Designing a minibinder for a Pseudomonas hotdog fold protein

The target is a hotdog fold domain-containing protein from an unclassified Pseudomonas, and the sequence used may be one domain of it: MTFQSRRYQPLRGYSGARPTASHAASASCCRSNHLQSVHAIALCNAAELAGGMMTEVSIPSGARWIPKGMTVEYLAKAKTSVHAIADGSEIDWESFGDKVVPVDIFDEGGVKVFTARITMNVKAG

Its site combines an exposed strand edge, Val82 to Asp87, with a neighboring helix that presents Ala46, Leu49, Ala50, Met53, Met54 and Val57. All structures and outcomes described here are model predictions, and none comes from an experiment.

The starting binder has 74 residues: PGLVIVLKNDKKNPKAMKEAEKAVNKAAEEIEKLLESSDDDDGGEKLSAKMTEKMQEAEREAAKKYKEAEKKNS

The predicted pose of the binder on its target:
Amino acid sequence: MTFQSRRYQPLRGYSGARPTASHAASASCCRSNHLQSVHAIALCNAAELAGGMMTEVSIPSGARWIPKGMTVEYLAKAKTSVHAIADGSEIDWESFGDKVVPVDIFDEGGVKVFTARITMNVKAG
Amino acid sequence: PGLVIVLKNDKKNPKAMKEAEKAVNKAAEEIEKLLESSDDDDGGEKLSAKMTEKMQEAEREAAKKYKEAEKKNS
Repeated sequence: MTFQSRRYQPLRGYSGARPTASHAASASCCRSNHLQSVHAIALCNAAELAGGMMTEVSIPSGARWIPKGMTVEYLAKAKTSVHAIADGSEIDWESFGDKVVPVDIFDEGGVKVFTARITMNVKAG
Repeated sequence: PGLVIVLKNDKKNPKAMKEAEKAVNKAAEEIEKLLESSDDDDGGEKLSAKMTEKMQEAEREAAKKYKEAEKKNS
């Protein structure tokens, strides 16, 4: 079965403001996929949470960030518990601008079931 | 347990990163509970709003824990 790659609007905004329009678009985008399910929504949310937290703890003091979007690929069915790894080790967090945060999700057997690339815009506070 | 979040960055304080992981993983458990209670229902807009609130709370809590731990290790 061919898994899809698509541009994905983030489910939330960074500032804690009103992310509902972006959130609804992201959920609708997941639903338009024939692989769409509660699990697919959970994987997207997990990736966004992991990527957002990586960004929040990595950026310079006083800087702010906003998720601009992400691309996702559903690579296999998640048959077990999963873990999401947000890897910020290769990203230059000291500069402003767009950063692409990789988030991969694996099952208990080490099989990658999902991958995301989240574009985070970092700017001065 | 259905989801565990790992934050990987070798250039950050490892103890502070661990505290951030703990905070965000508490939120991941609550998100997982929300998904279970939805039972694949088409109430996605309500689910999405609750998940957004939990994610924002998790980010604030984890950032707080990270900064507290970073200061103690500086």

Its N-terminal strand pairs with the target strand through backbone hydrogen bonds, while Leu3, Ile5 and Leu7 on that binder strand face the target helix. Two binder helices cover the rest of the site. Each mutant is compared with the template, the best design so far.

The first mutant, G2H with V24A and G44L, is predicted to enhance affinity. Binder His2 keeps the backbone hydrogen bond that glycine made with target Val82. Binder Ala24 still touches target Met53 but no longer packs on Leu49, and binder Leu44 only grazes target Arg31. These contacts do not explain the gain, but all three replacements enter the template.

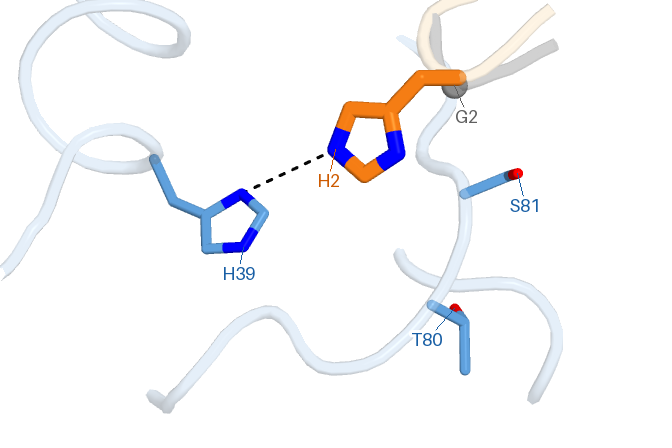
G2H near target His39, Thr80 and Ser81, with the old side chain gray, the new one orange and target residues blue. These views use one predicted model apiece and draw its polar contacts as dashes; the text goes by what most predictions agree on, which may be fewer bonds.

Taken together, L3N, V4L and K12Q appear in the model to disfavor binding. Binder Leu3 packs on target Ala46, whereas polar asparagine gives up that contact and merely brushes His83. Binder positions 2 and 4 also lose their backbone bonds to target Val82, although Gln12 still bonds to target Ser58. The start of the strand pairing seems to fray.

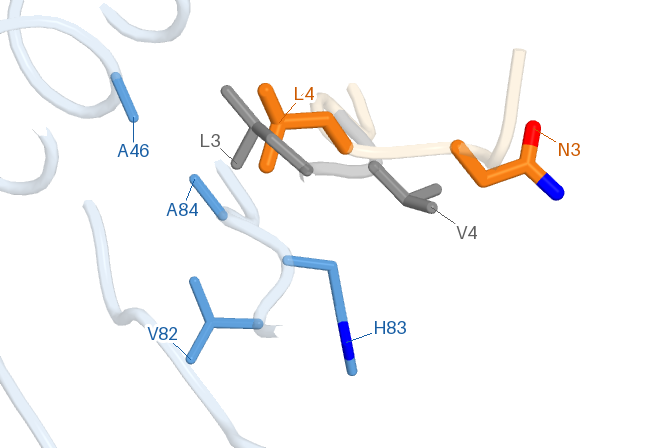
V4L and L3N with target Ala46, Val82, His83 and Ala84.

Swap in L7D and Y66V, and the binder is predicted to end up weaker. Binder Leu7 lies against target Ala50, Met53 and Met54. Aspartate hardly reaches that patch, and the pose shifts, plausibly because a carboxylate is costly to bury there. Binder Val66 retains the tyrosine's contact with target Val57.

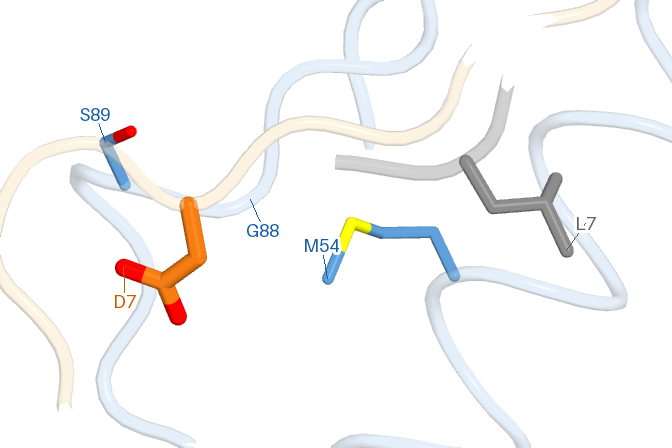
L7D near target Met54, Gly88 and Ser89, with the old binder laid onto the new pose.

Q56E with E59F seems, by prediction, to enhance affinity. The binder's glutamate at 59 sits against target Gly52, Met53, Glu56 and Trp65. Phenylalanine keeps those neighbors and adds target Tyr8, putting a ring in a largely nonpolar hollow and removing a charge beside an acidic residue. Binder position 56 is peripheral before and after, so the ring is the likelier cause, though it is not isolated. Both replacements are carried forward.

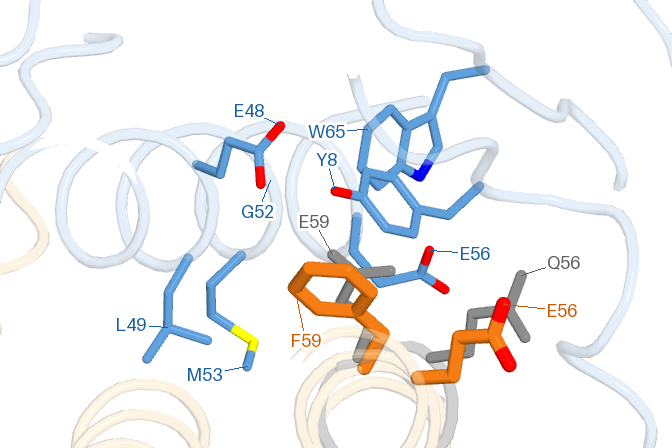
E59F and Q56E with target Tyr8, Gly52, Met53, Glu56 and Trp65.

As a pair, L7K and K11Y strongly disfavor predicted binding. Binder Lys7 leaves target Met53 and Met54 for Ile85, the pose shifts, and the backbone bonds to target Val82 disappear. Binder Tyr11 also loses the lysine's hydrogen bond to the backbone of target Ser89. A positive charge seems no better suited to the methionine patch than a negative one.

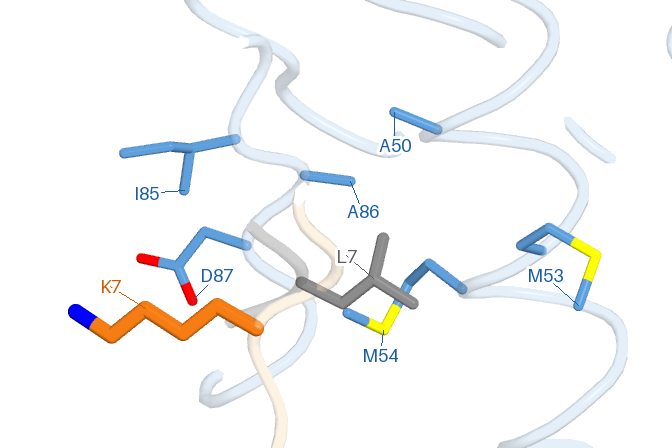
L7K with target Met53, Met54, Ile85 and Ala86.

With D10P, K12L and E36M swapped in, the computed result is a weaker binder. Binder Leu12 packs on target Val57 and Ser58 but cannot reproduce the lysine's hydrogen bond to the Ser58 backbone. Binder Pro10 packs on target Ser89, while its neighbors Asn9 and Lys11 lose their hold there. Binder position 36 stays off the interface, so a disturbed loop may be responsible.

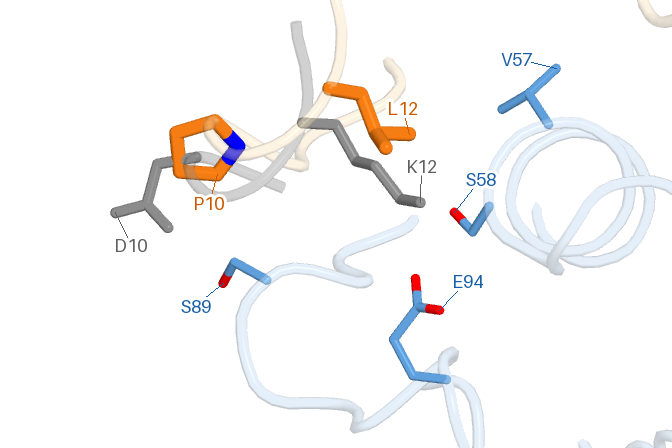
K12L and D10P with target Val57, Ser58 and Ser89.

The combination of L7V, K8Y and R60G is predicted to diminish affinity sharply. Binder Val7 still touches both target methionines. Binder Tyr8 preserves the backbone pairing but forfeits the salt bridge to target Asp87, and binder Gly60 drops the arginine's contact with target Gln4 while probably softening its own helix. Any of these could contribute.

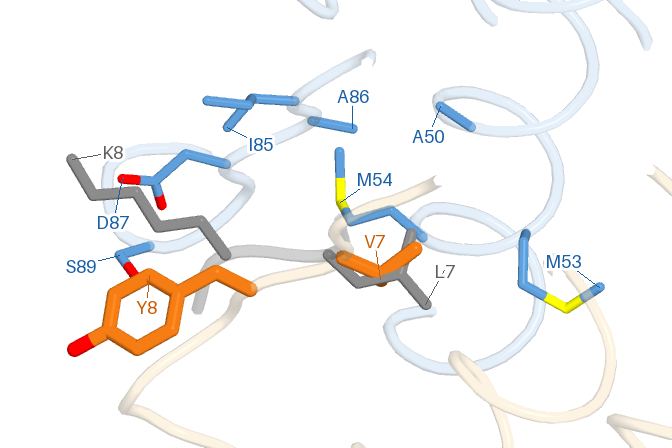
K8Y and L7V with target Met53, Met54, Ile85 and Asp87.

Taken as a set, K12A, A28Q and E56M appear binding-neutral in the model, and the template stands. Binder Ala12 gives up target Ser58 altogether, which suggests that the lysine's hydrogen bond is dispensable. Binder Gln28 only skims target Ala46 and Leu49, and binder Met56 finds no steady partner.

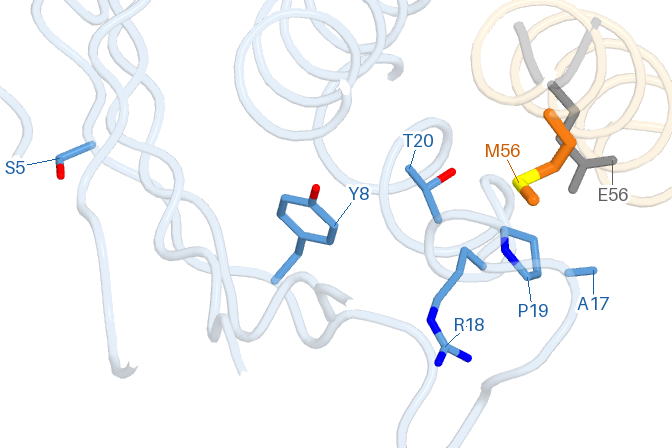
E56M near target Tyr8, Ala17 and Arg18.

Introduce E45D and A58H, and the binder is expected to be weaker. Binder position 45 has no steady target contact in either form, and binder His58, like alanine, just grazes target Met53. Binder Met55 trades target Glu48 for Leu11, but the contacts offer little explanation. Both new residues are poorer helix formers, which may matter.

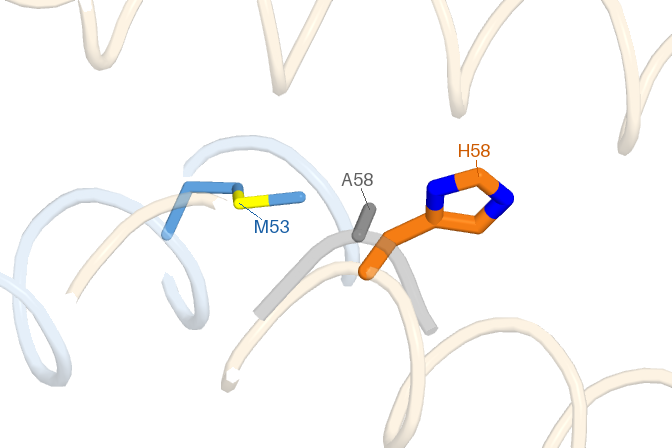
A58H beside target Met53.

L3I with F59L seems to diminish modelled affinity. Binder Ile3 keeps target Ala46 and Val82 and adds Ala42. Binder Leu59 keeps target Gly52, Met53 and Trp65 but falls short of Tyr8 and Glu56, suggesting that leucine underfills the hollow the ring occupied.

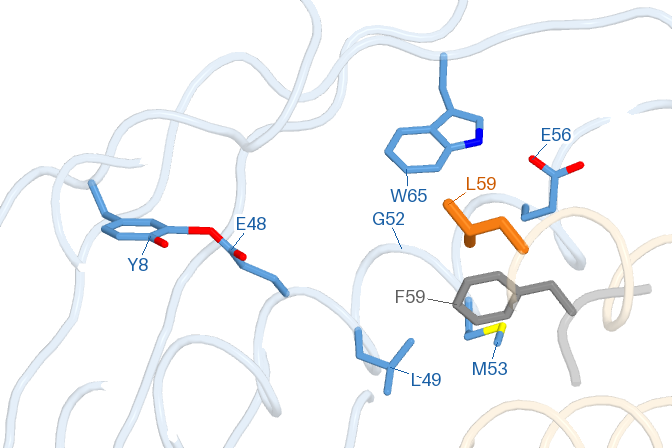
F59L with target Tyr8, Gly52, Met53, Glu56 and Trp65.

Together, L7S and A24T are predicted to disfavor binding heavily. Binder Ser7 abandons target Met53 and Met54 and hydrogen bonds to Ser58. The pose shifts, and binder Val4 loses its pairing with target Val82. Binder Thr24 adds packing on target Leu49, but that apparently cannot make up for a small polar residue in the leucine's place.

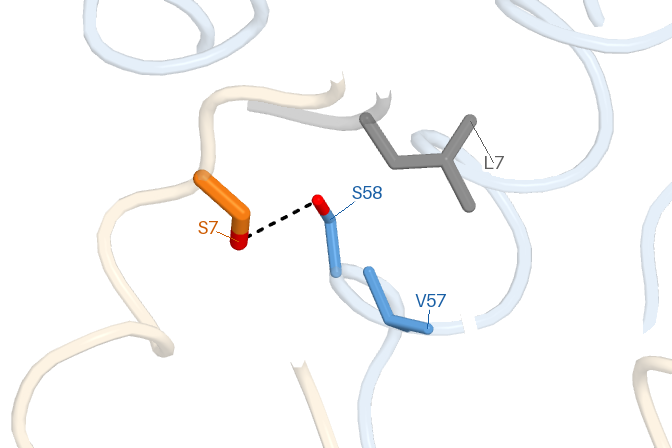
L7S near target Val57 and Ser58, with the old binder laid onto the new pose.

Swap in L7V, L35M and E45V, and the prediction is a weaker binder. Binder Val7 again reaches the target methionines, while binder Asn9 loses target Gly88 and Ser89. Binder Met35 keeps target Ala42 but not Val38, and binder position 45 remains out of contact. Both valine mutants suffer, so the shorter side chain may fit less well. The milder loss here hints that K8Y or R60G added to the earlier one.

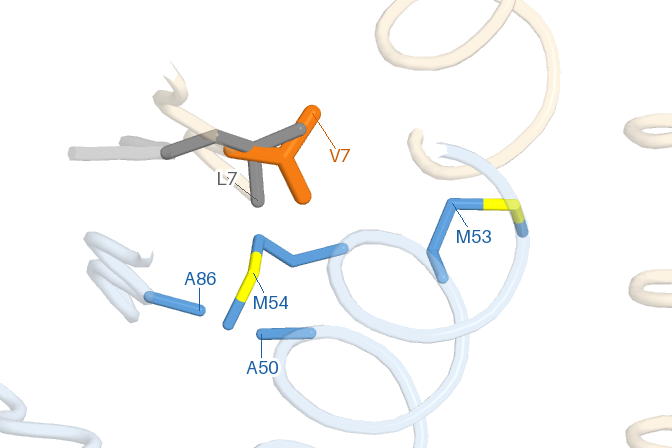
L7V with target Ala50, Met53, Met54 and Ala86.

M51I with A62G seems to enhance computed affinity, although both sites make less direct contact. Binder Met51 packs on target Ile41 and Asn45, whereas isoleucine only brushes Asn45, and binder Gly62 eases off target Met53. Elsewhere, binder Lys8, Leu44 and Met55 gain packing on target Ile85, Ala27 and Asn45, respectively. The binder may simply settle more comfortably, and both replacements join the template.

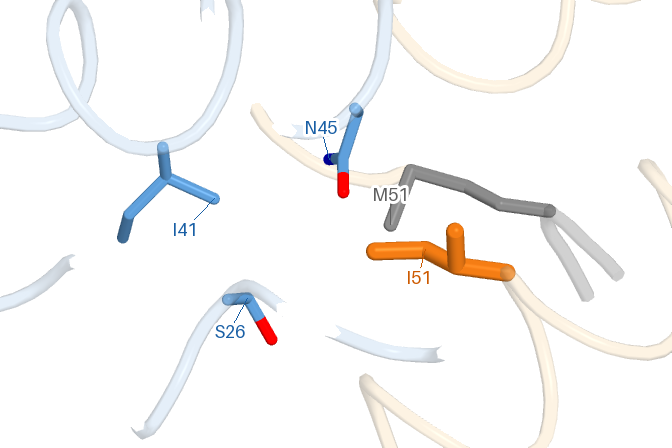
M51I with target Ser26, Ile41 and Asn45.

Taken together, L3I, V4E and D10P appear binding-neutral by prediction and are not kept. Binder Ile3 again adds target Ala42, and binder Glu4 preserves the backbone bonds to target Val82 and Ala84 while packing on His83. Binder Pro10, like aspartate, scarcely meets target Ser89. This tolerance makes L3I and D10P less likely causes of the earlier losses.

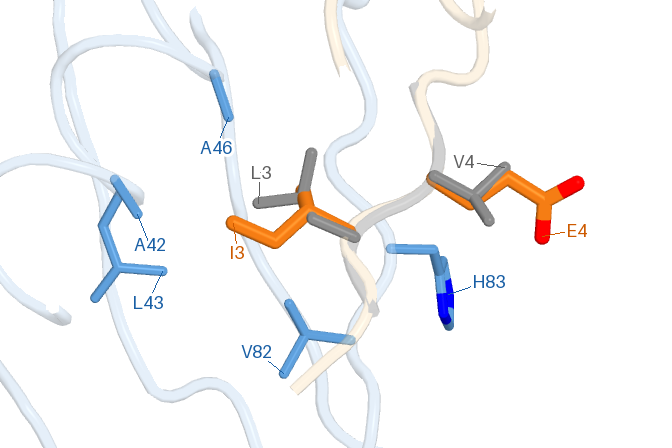
L3I and V4E with target Ala42, Ala46, Val82 and His83.

Put in V6I and T52D, and the design is expected to bind much like the template, which stays. Binder Ile6 keeps the backbone pairing and the packing on target Ile85, and its extra carbon reaches His83. Binder Asp52 makes only glancing contact with target Leu11 and Arg12.

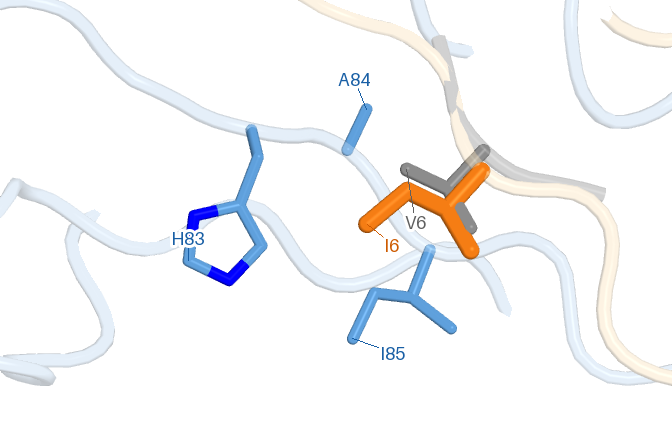
V6I with target His83, Ala84 and Ile85.

L3I, T52D and F59W seem to leave predicted affinity intact, so the template is unchanged. The first two behave much as before. Binder Trp59 retains target Leu49, Gly52, Met53 and Trp65, and trades packing on Glu56 for a hydrogen bond to the Leu49 backbone. The hollow apparently accepts either aromatic ring.

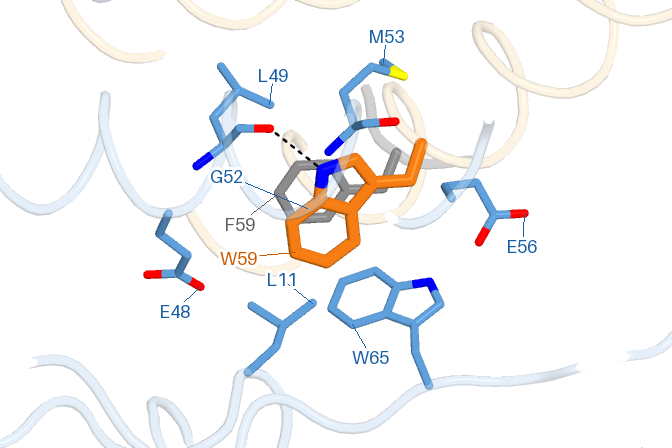
F59W with target Leu49, Gly52, Met53, Glu56 and Trp65.

In combination, H2G, S48M and Y66V appear to disfavor modelled binding. Binder Gly2 keeps its bond to target Val82 and adds one to Ser81. Binder Met48 skims target His23, Ile41 and Asn45, and binder Val66 still meets target Val57. Binder Asn9 and Leu44 lose contacts, but no single cause stands out. Both mutants carrying Y66V fare worse, though neither isolates it.

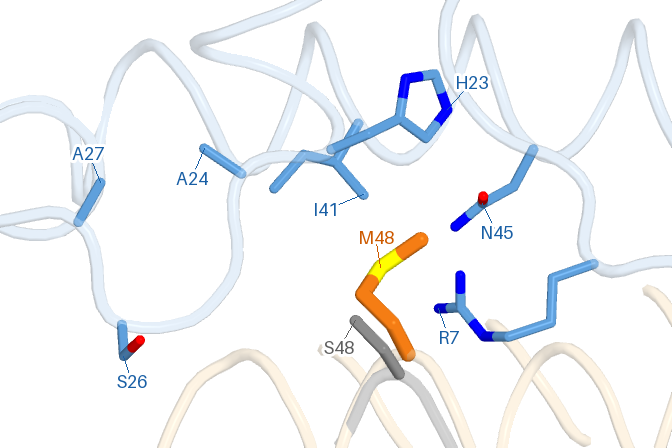
S48M with target His23, Ala24, Ile41 and Asn45.

Swap in V4E and V6I, and the binder is predicted to match the template, which is retained. Binder Glu4 and Ile6 maintain the backbone bonds to target Val82, Ala84 and Ala86, with the isoleucine again reaching His83. On this face of the strand, the backbone seems to do most of the work.

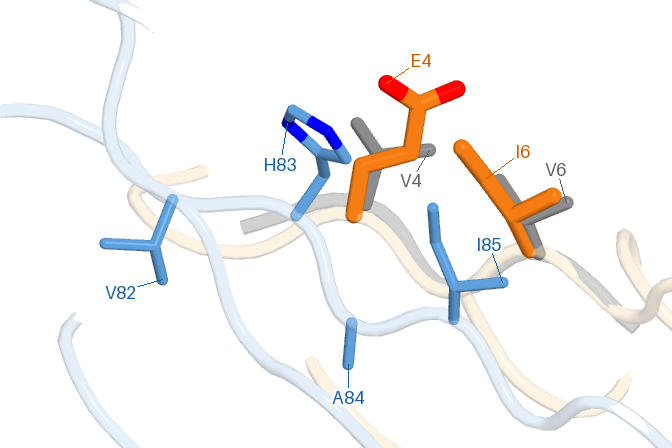
V6I and V4E with target Val82, His83, Ala84 and Ile85.

D10P, D40E and T52V also seem to leave computed affinity intact and are not adopted. Binder Pro10 stays at the fringe of target Ser89, and binder positions 40 and 52 have no steady target contact before or after.

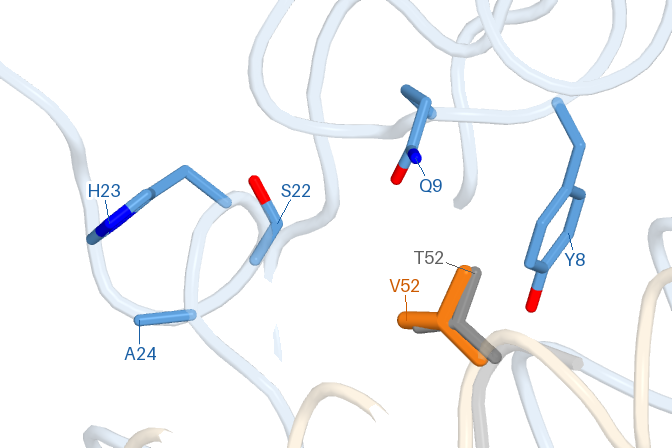
T52V near target Tyr8, Gln9, His23 and Ala24.

The best design carries G2H, V24A, G44L, M51I, Q56E, E59F and A62G. It is predicted to bind far better than the start, with a confidently modelled interface: PHLVIVLKNDKKNPKAMKEAEKAANKAAEEIEKLLESSDDDDGLEKLSAKITEKMEEAFREGAKKYKEAEKKNS

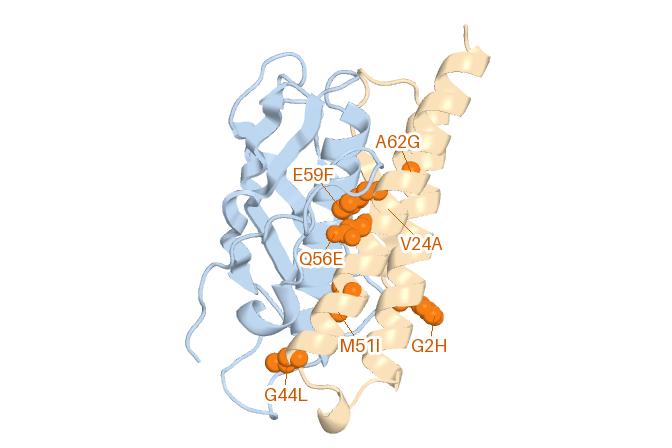
The final complex, with the target pale blue, the binder pale orange and side chains that differ from the start as orange spheres.

For this target, the predictions favor a binder strand whose positions 2, 4, 6 and 8 pair with the target backbone from Val82 to Gly88. The side chains at binder positions 4 and 6 have some latitude, while binder Lys8 is worth keeping for its salt bridge to target Asp87. The face toward the target helix should be nonpolar, with leucine or isoleucine at binder position 3, isoleucine at 5 and, most consistently, leucine at 7 against target Met53 and Met54.

On the binder helices, the predictions favor phenylalanine or tryptophan at 59, beside target Gly52, Met53 and Trp65. The best design also retains binder Met55 on target Leu49, and binder Met17 and Tyr66 on target Val57. Peripheral binder positions such as 10, 40 and 52 seem permissive. The changes to avoid, inferred from mutants with several replacements each, are a charged, polar or shorter residue at binder position 7, a polar one at 3, loss of the ring at 59, and anything that pulls the strand away from target Val82.